# Swapping side chains in an antibody against phosphoribosylglycinamide formyltransferase

The target was a protein from the Terrabacteria group annotated as phosphoribosylglycinamide formyltransferase, possibly just one domain of it.

Target sequence: MFIMNIRNEINSIVSKKGQTFKKVCEIISEKTNNPTFNSNNLSSKISRKTITIRDVELILKELGYRIEFVEDK

The site comprised helical target residues from Ser12 to Lys17, Lys23 to Lys31 and Lys61 to Leu63, along with loop residues Gly18, Gln19, Gly64 and Tyr65. The binder was an antibody Fv, numbered here sequentially along its heavy and light chains.

Starting design: VH: QVQLQQSGAEVKKPGESLKISCEASGYRFKFYYIGWVRQMPGKGLEWMGIIDTYDSETRYSPPFQGQVTITADRSITTAYLEWSSLKASDTAMYYCARNALLDPDKGLDPWGQGTLVTVSS VL: DIQMTQSPDSLAVSLGERATINCESSQTLDPSYPPGPYLAWYQQKPGQPPKLLISWISNRASGVPDRFSGSGSGTSFTLTISSLQAEDVAVYYCQQYQVYPSTFGQGTRLEIK

A model of the two together, with the target as the first chain:
């Protein structure tokens, strides 16, 4: 059974965009006027497994991705 | 309205220095690259290089590495292309263009109107 | 460096007919490295700057008519104009921006037959 590794998935996408996790978080924080959206805070949430799907969705949306729910037949 | 406004046409002699500008408006400058493209008379487009306006990191195509300098000033939302010593072969139209930092797959949009540089003895 | 070669160098197409411009890269534009393929098409009319038509192979830029479409994969990419209009007379360029340095094709001149 495959279980998604959020840290690896986000880092892979960030690297494919030629960016760093810290820089992505800083840019998103400024774009959304949300100073708590910083790399230390989000990295802590990932490590503690308290990161929300809303947090992940915001990161991915700014990187040109969307989250979809696909029926598992 | 998103715009890139370039400085006016230049007529120069070989050996002279030149700095042309690309002033951005209508968007948040620090979230986009600014790239420079050369078009020699009657020729196609040549990618010269880009600047990341967030941290000032630059990348150049090899023919332009060490031949020009790309800079930016975030306080006046302006990017620059500079020659320390012009050559006749630098005669061309020079365009600036914008690309998103977080989503570079959007391509170059918009483009400036171009700056014609003429270098003749 | 990745070379981009367009074909044909020029073509003439009757009004209302289909125009096809090809672009071939010297290396595969791999969707997994970087996220790609980063391939764009630009239109340049005489005396004007280039204008973005298509990004990411097939995504039309804002304001671009739906008669323009892009397709392709690997090393072979195509710009199609489904019904040529008089205003489509221009030089068309492909660009890869998947790896630095980014590179343009040499251009294809499109004219009305």
């Amino acid at each position: 059974m495959f279980i998604m590794n959020i840290r690896n998935e986000i880092n892979s996408i960030v690297s494919k965009k030629g960016q760093t996790f810290k820089k992505v978080c800083e840019i998103i924080s400024e774009k959304t006027n949300n100073p708590t959206f910083n790399s230390n805070n989000l990295s802590s949430k990932i490590s503690r497994k308290t990161i929300t799907i809303r947090d992940v969705e915001l990161i991915l949306k700014e990187l040109g991705y969307r989250i979809e729910f696909v029926e598992d037949k | 309205q998103v715009q890139l406004q370039q400085s006016g046409a230049e007529v120069k002699k070989p050996g002279e220095s030149l700095k042309i500008s690309c002033e951005a408006s209508g968007y948040r400058f620090k979230f986009y690259y600014i790239g420079w493209v050369r078009q020699m008379p009657g020729k196609g487009l040549e990618w010269m290089g880009i600047i990341d306006t967030y941290d000032s990191e630059t990348r150049y195509s090899p023919p332009f590495q060490g031949q020009v300098t790309i800079t930016a000033d975030r306080s006046i939302t302006t990017a620059y292309l500079e020659w320390s010593s012009l050559k006749a072969s630098d005669t061309a139209m020079y365009y600036c263009a914008r690309n998103a930092l977080l989503d570079p797959d959007k391509g170059l949009d918009p483009w400036g109107q171009g700056t014609l540089v003429t270098v003749s003895s | 460096d990745i070379q981009m070669t367009q074909s044909p160098d020029s073509l003439a197409v009757s009004l209302g007919e289909r125009a096809t411009i090809n672009c071939e890269s010297s290396q595969t534009l791999d969707p997994s490295y970087p996220p790609g393929p980063y391939l764009a098409w630009y239109q340049q009319k005489p005396g004007q700057p280039p204008k973005l038509l298509i990004s990411w192979i097939s995504n039309r830029a804002s304001g671009v008519p739906d008669r323009f479409s892009g397709s392709g994969s690997g090393t072979s990419f195509t710009l199609t104009i489904s019904s040529l209009q008089a205003e489509d007379v221009a030089v068309y360029y492909c660009q890869q921006y998947q790896v630095y340095p980014s590179t343009f094709g040499q251009g294809t001149r499109l004219e009305i037959k």

Every structure and binding outcome below was computed rather than measured. Each step applied swaps to the best design so far, called the reference. The first reference was the starting design, which could not be placed reliably on the target.

## Step 1: heavy F31H + light Y38L

The binder bearing heavy F31H + light Y38L was predicted to engage the target less tightly than the reference. The swaps shrank an aromatic ring in CDR-H1 and removed one from CDR-L1. Neither design had a dependable pose, so contacts could not explain the result.

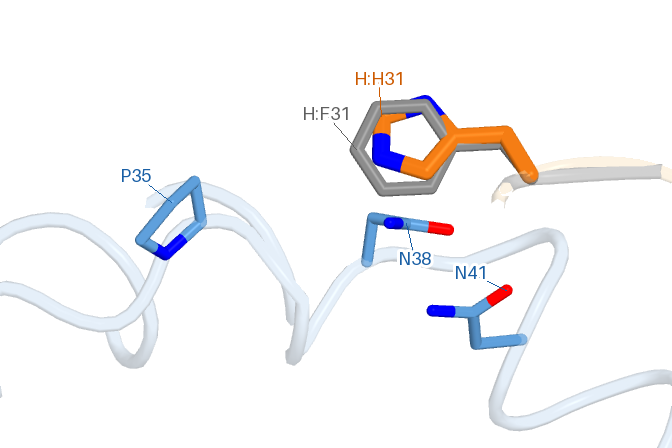
Heavy F31H near target Pro35, Asn38 and Asn41, with the old binder laid onto the new pose (old side chain gray, new orange, target residues blue). These views use one predicted model apiece and draw its polar contacts as dashes; only those that persist from model to model count as bonds in the text.

## Step 2: heavy L101Y

Heavy L101Y impaired predicted binding. A CDR-H3 leucine became a larger, more polar aromatic residue, but its placement was uncertain before and after.

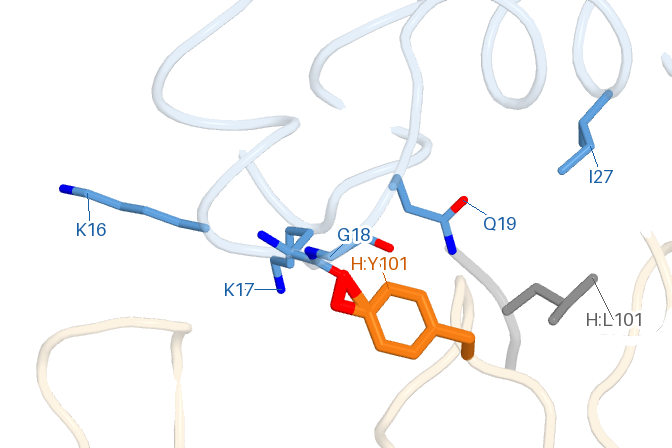
Heavy L101Y with target Lys16, Lys17, Gln19 and Ile27.

## Step 3: heavy F31Y + light Y38K

Given heavy F31Y + light Y38K, the variant was expected to fall short of the reference. It added a hydroxyl to CDR-H1 and a positive charge to CDR-L1, again without a trustworthy interface to interpret.

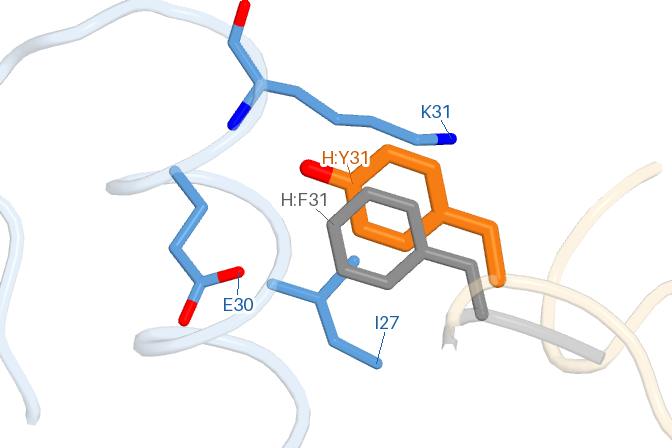
Heavy F31Y with target Ile27, Glu30 and Lys31.

## Step 4: heavy R28S + light P35L

With heavy R28S + light P35L, modelled binding was weaker than the reference's. Taking a charge from CDR-H1 and a rigid proline from CDR-L1 left the pose unresolved.

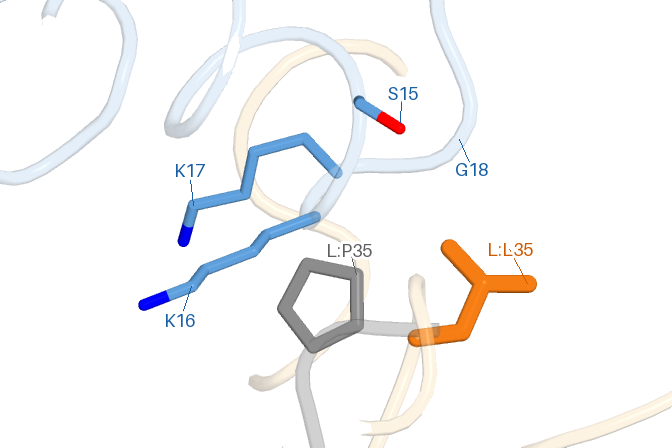
Light P35L near target Ser15 to Gly18, with the old binder laid onto the new pose.

## Step 5: heavy D52V + D105V

Heavy D52V + D105V lowered predicted affinity. Acidic residues in CDR-H2 and CDR-H3 became hydrophobic, with no reliable contacts to show why this hurt. The starting design remained the reference.

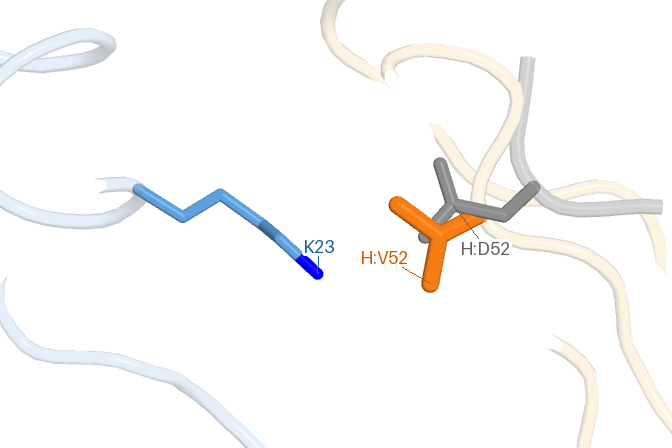
Heavy D52V with target Lys23.

## Step 6: heavy T53L + Y54F

Given heavy T53L + Y54F, the variant was expected to surpass the reference, and both swaps were kept. A credible pose appeared, in which heavy Phe54 of CDR-H2 rested against target Glu26, Ile27 and Glu30. A nonpolar ring plausibly suited the isoleucine and the carbon stems of the glutamates. Heavy Leu53 made no consistent contact but may have shaped the loop, so neither swap could take sole credit.

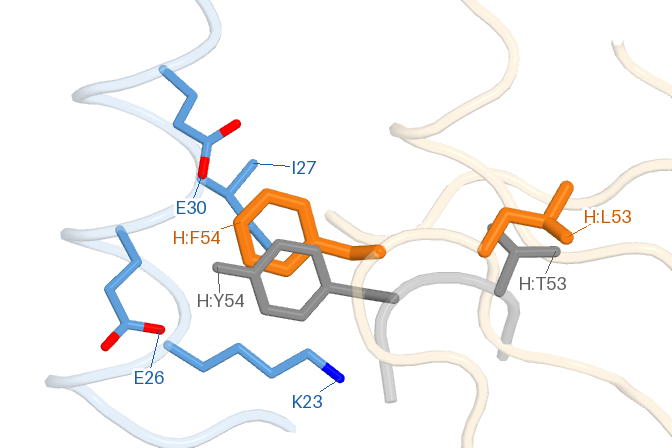
Heavy T53L + Y54F with target Lys23, Glu26, Ile27 and Glu30.

## Step 7: heavy D55T + heavy L102S + light P35N

The binder bearing heavy D55T + heavy L102S + light P35N was predicted to bind far less tightly than the reference, and its pose became uncertain. Heavy Asp55 had formed a salt bridge with target Lys23, and heavy Leu102 had nestled against target Ile27, Glu62 and Leu63. Light Pro35 had only grazed target Lys17, making the heavy swaps the likelier causes.

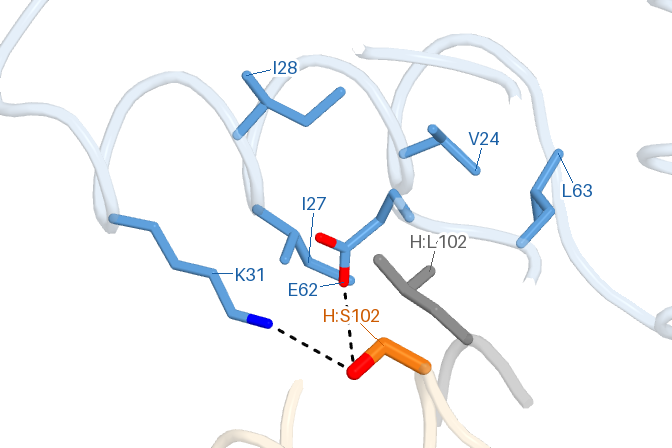
Heavy L102S with target Val24, Ile27, Glu62 and Leu63.

## Step 8: heavy K30R + P104S + G107E

Heavy K30R + P104S + G107E sharply impaired computed binding and left no dependable pose. Heavy Lys30 had paired with the charge of target Glu30, while heavy Pro104 had leaned on target Lys17. Heavy Gly107 had no regular partner. Replacing both a proline and a glycine may have reshaped CDR-H3, though the three effects could not be separated.

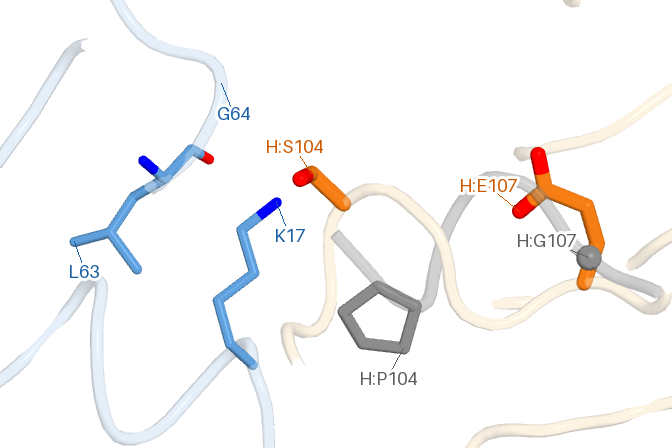
Heavy P104S + G107E near target Lys17, Leu63 and Gly64, with the variant laid onto the earlier design's pose.

## Step 9: heavy D103Q + light I57T + light Q98N

Given heavy D103Q + light I57T + light Q98N, the variant was expected to bind far better, and it became the reference. Heavy Asp103 had formed a salt bridge with target Lys17. Its replacement instead hydrogen-bonded to the backbone of target Glu62 and lay against Leu63 and Gly64.

Glutamine reaches farther than aspartate and can donate a hydrogen bond, which may explain the gain. Neither light position touched the target consistently before or after, although indirect contributions remained possible.

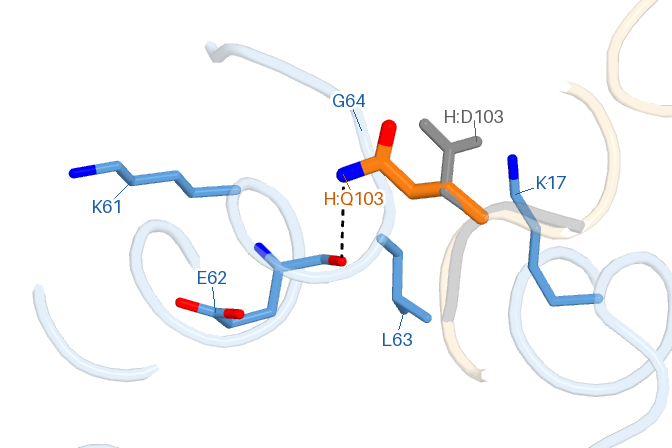
Heavy D103Q with target Lys17, Glu62, Leu63 and Gly64.

## Step 10: heavy F54L

With heavy F54L, the binder was predicted to hold the target far less tightly than the reference did, and it could no longer be placed reliably. Leucine is also hydrophobic, so the surface of target Glu26, Ile27 and Glu30 seemed to call for the breadth of a flat ring.

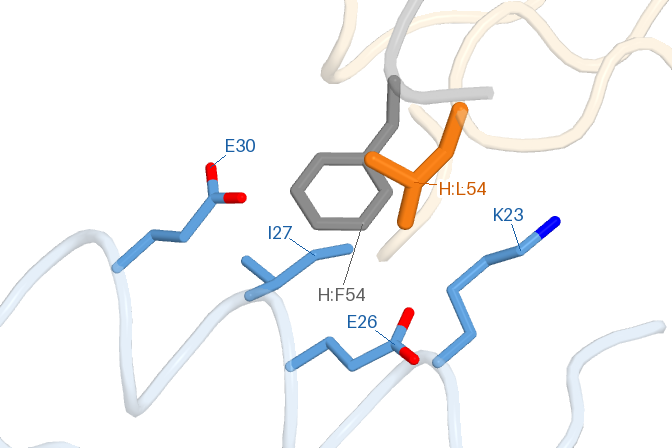
Heavy F54L with target Lys23, Glu26, Ile27 and Glu30.

## Step 11: heavy F54Y + Q103D

Heavy F54Y + Q103D, which restored two starting residues, greatly reduced predicted affinity. Heavy Tyr54 hydrogen-bonded to target Glu30 and lay against Lys23 and Ile27, losing the packing with Glu26. Heavy Asp103 gave up target Glu62 to Gly64 for its old salt bridge with Lys17, and light Tyr38 lost its hydrogen bond to the target Lys16 backbone. The new polar contacts apparently did not repay these losses.

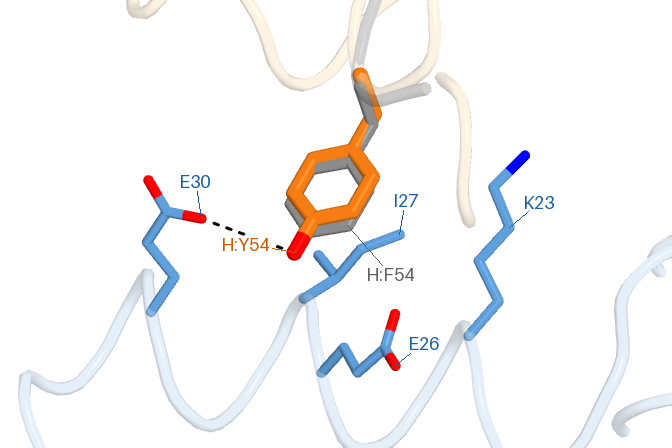
Heavy F54Y with target Lys23, Glu26, Ile27 and Glu30.

## Step 12: light Y38E

Given light Y38E, binding was expected to fall far short of the reference's. Light Tyr38 had pressed against target Lys16 and hydrogen-bonded to its backbone, whereas glutamate merely brushed that residue. An opposite charge seemed a poor substitute for the tyrosine's reach and surface.

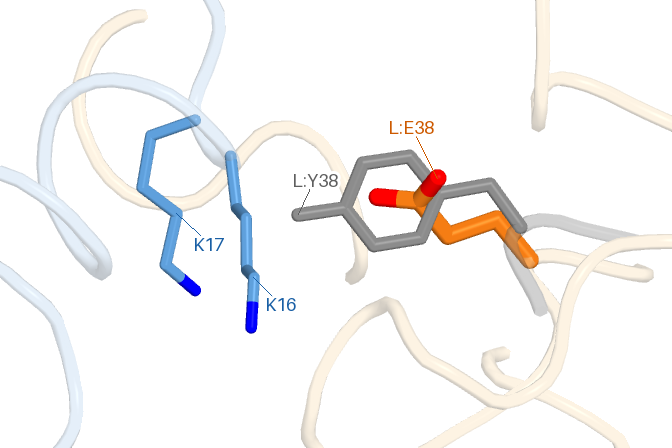
Light Y38E with target Lys16 and Lys17.

## Step 13: heavy F31R + heavy Q103Y + light Y33R

The binder bearing heavy F31R + heavy Q103Y + light Y33R had far weaker modelled binding than the reference and no settled pose. Heavy Phe31 had covered target Ile27, Glu30 and Lys31, and heavy Gln103 had held the target Glu62 backbone. Light Tyr33 had met target Lys16 through packing and a backbone hydrogen bond. The target lysines may have repelled the arginines, or the new tyrosine may have been too bulky.

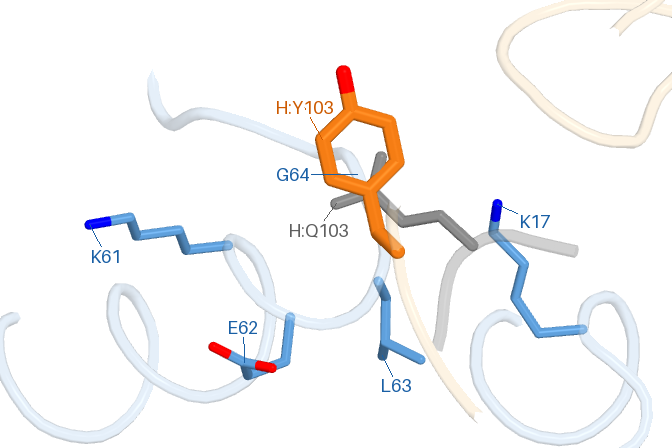
Heavy Q103Y with target Lys17, Glu62, Leu63 and Gly64.

## Step 14: heavy L102D

Heavy L102D severely impaired predicted binding and left the pose uncertain. The leucine had sat against target Ile27, Glu62 and Leu63. Aspartate there would probably bury a charge among hydrophobic side chains, beside another acid.

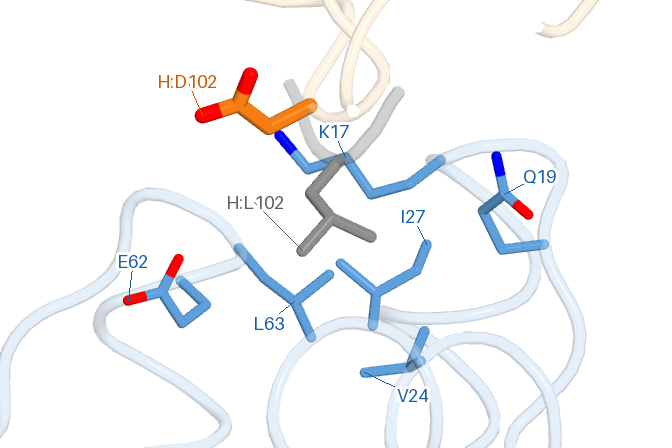
Heavy L102D near target Val24, Ile27, Glu62 and Leu63, with the variant laid onto the earlier design's pose.

## Step 15: heavy A100P

Given heavy A100P, the variant was expected to bind better than the reference, and the swap was carried forward. Neither residue made lasting contact with the target, so contacts did not explain the gain. Proline restricts the backbone and may have steadied the neighbouring CDR-H3 residues.

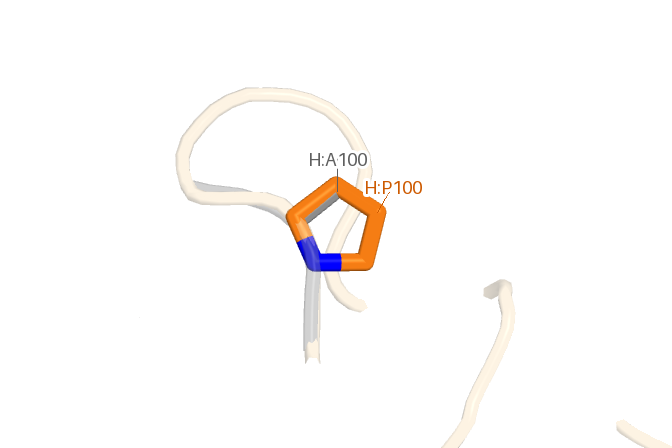
Heavy A100P, with no target residue close enough to be drawn.

## Step 16: heavy L101F

With heavy L101F, the binder was predicted to engage the target far less tightly than the reference. Heavy Leu101 had touched target Ile27 and hydrogen-bonded through its backbone to Gln19, which phenylalanine only skimmed. Next door, heavy Leu102 left target Val24 and Ile27 for Gln19, suggesting that the larger ring displaced the loop from its hydrophobic seat.

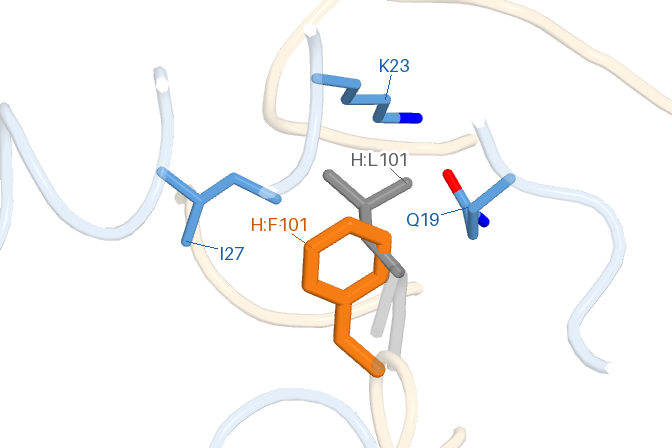
Heavy L101F with target Gln19, Lys23 and Ile27.

## Step 17: heavy F54Y + heavy Q103N + light N98D

Heavy F54Y + heavy Q103N + light N98D greatly weakened computed binding. Heavy Tyr54 lay against target Lys23, Glu26 and Ile27, but traded packing with Glu30 for a hydrogen bond. Heavy Asn103 bonded to target Lys17, perhaps being too short to reach the Glu62 backbone.

Light Asp98 gained a faint contact with target Lys16, and light Asp30 gained a salt bridge and a backbone hydrogen bond to it. As in step 11, added polar contacts did not ensure a better prediction.

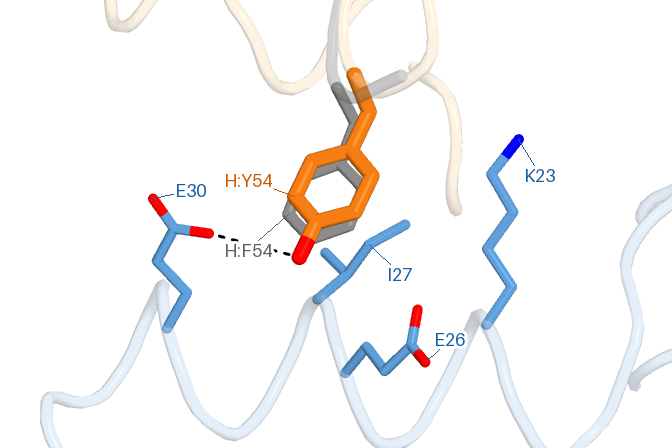
Heavy F54Y with target Lys23, Glu26, Ile27 and Glu30.

## The final design and what the target wants

The best design carried heavy T53L + Y54F + A100P + D103Q and light I57T + Q98N. It was predicted to bind far better than the start, with a confidently modelled interface.

Final design: VH: QVQLQQSGAEVKKPGESLKISCEASGYRFKFYYIGWVRQMPGKGLEWMGIIDLFDSETRYSPPFQGQVTITADRSITTAYLEWSSLKASDTAMYYCARNPLLQPDKGLDPWGQGTLVTVSS VL: DIQMTQSPDSLAVSLGERATINCESSQTLDPSYPPGPYLAWYQQKPGQPPKLLISWTSNRASGVPDRFSGSGSGTSFTLTISSLQAEDVAVYYCQQYNVYPSTFGQGTRLEIK

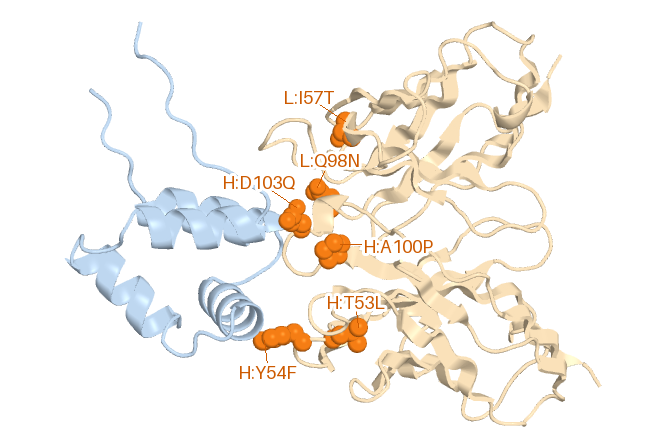
The final complex, with the target pale blue, the binder pale orange and side chains that differ from the start as orange spheres.

The predictions favored hydrophobic cover around target Ile27, supplied by phenylalanines at heavy 31 and 54 and leucines at heavy 101 and 102. They also favored proline at heavy 100 and designs with glutamine at heavy 103, which reached the target Glu62 backbone. Light Tyr33, Tyr38 and Trp56 offered aromatic surfaces to target Lys16.

Salt bridges bordered this core, joining heavy Lys30 to target Glu30, heavy Asp52 and Asp55 to target Lys23, and heavy Asp105 to target Lys17. None was tested alone.

Single swaps argued against leucine at heavy 54, an aromatic ring at heavy 101, and an acid at heavy 102 or light 38. Tyrosine at heavy 54 and shorter side chains at heavy 103 were disfavored too, though only in combinations. Overall, the predictions favored keeping close packing and backbone hydrogen bonds over trading them for extra charge pairs.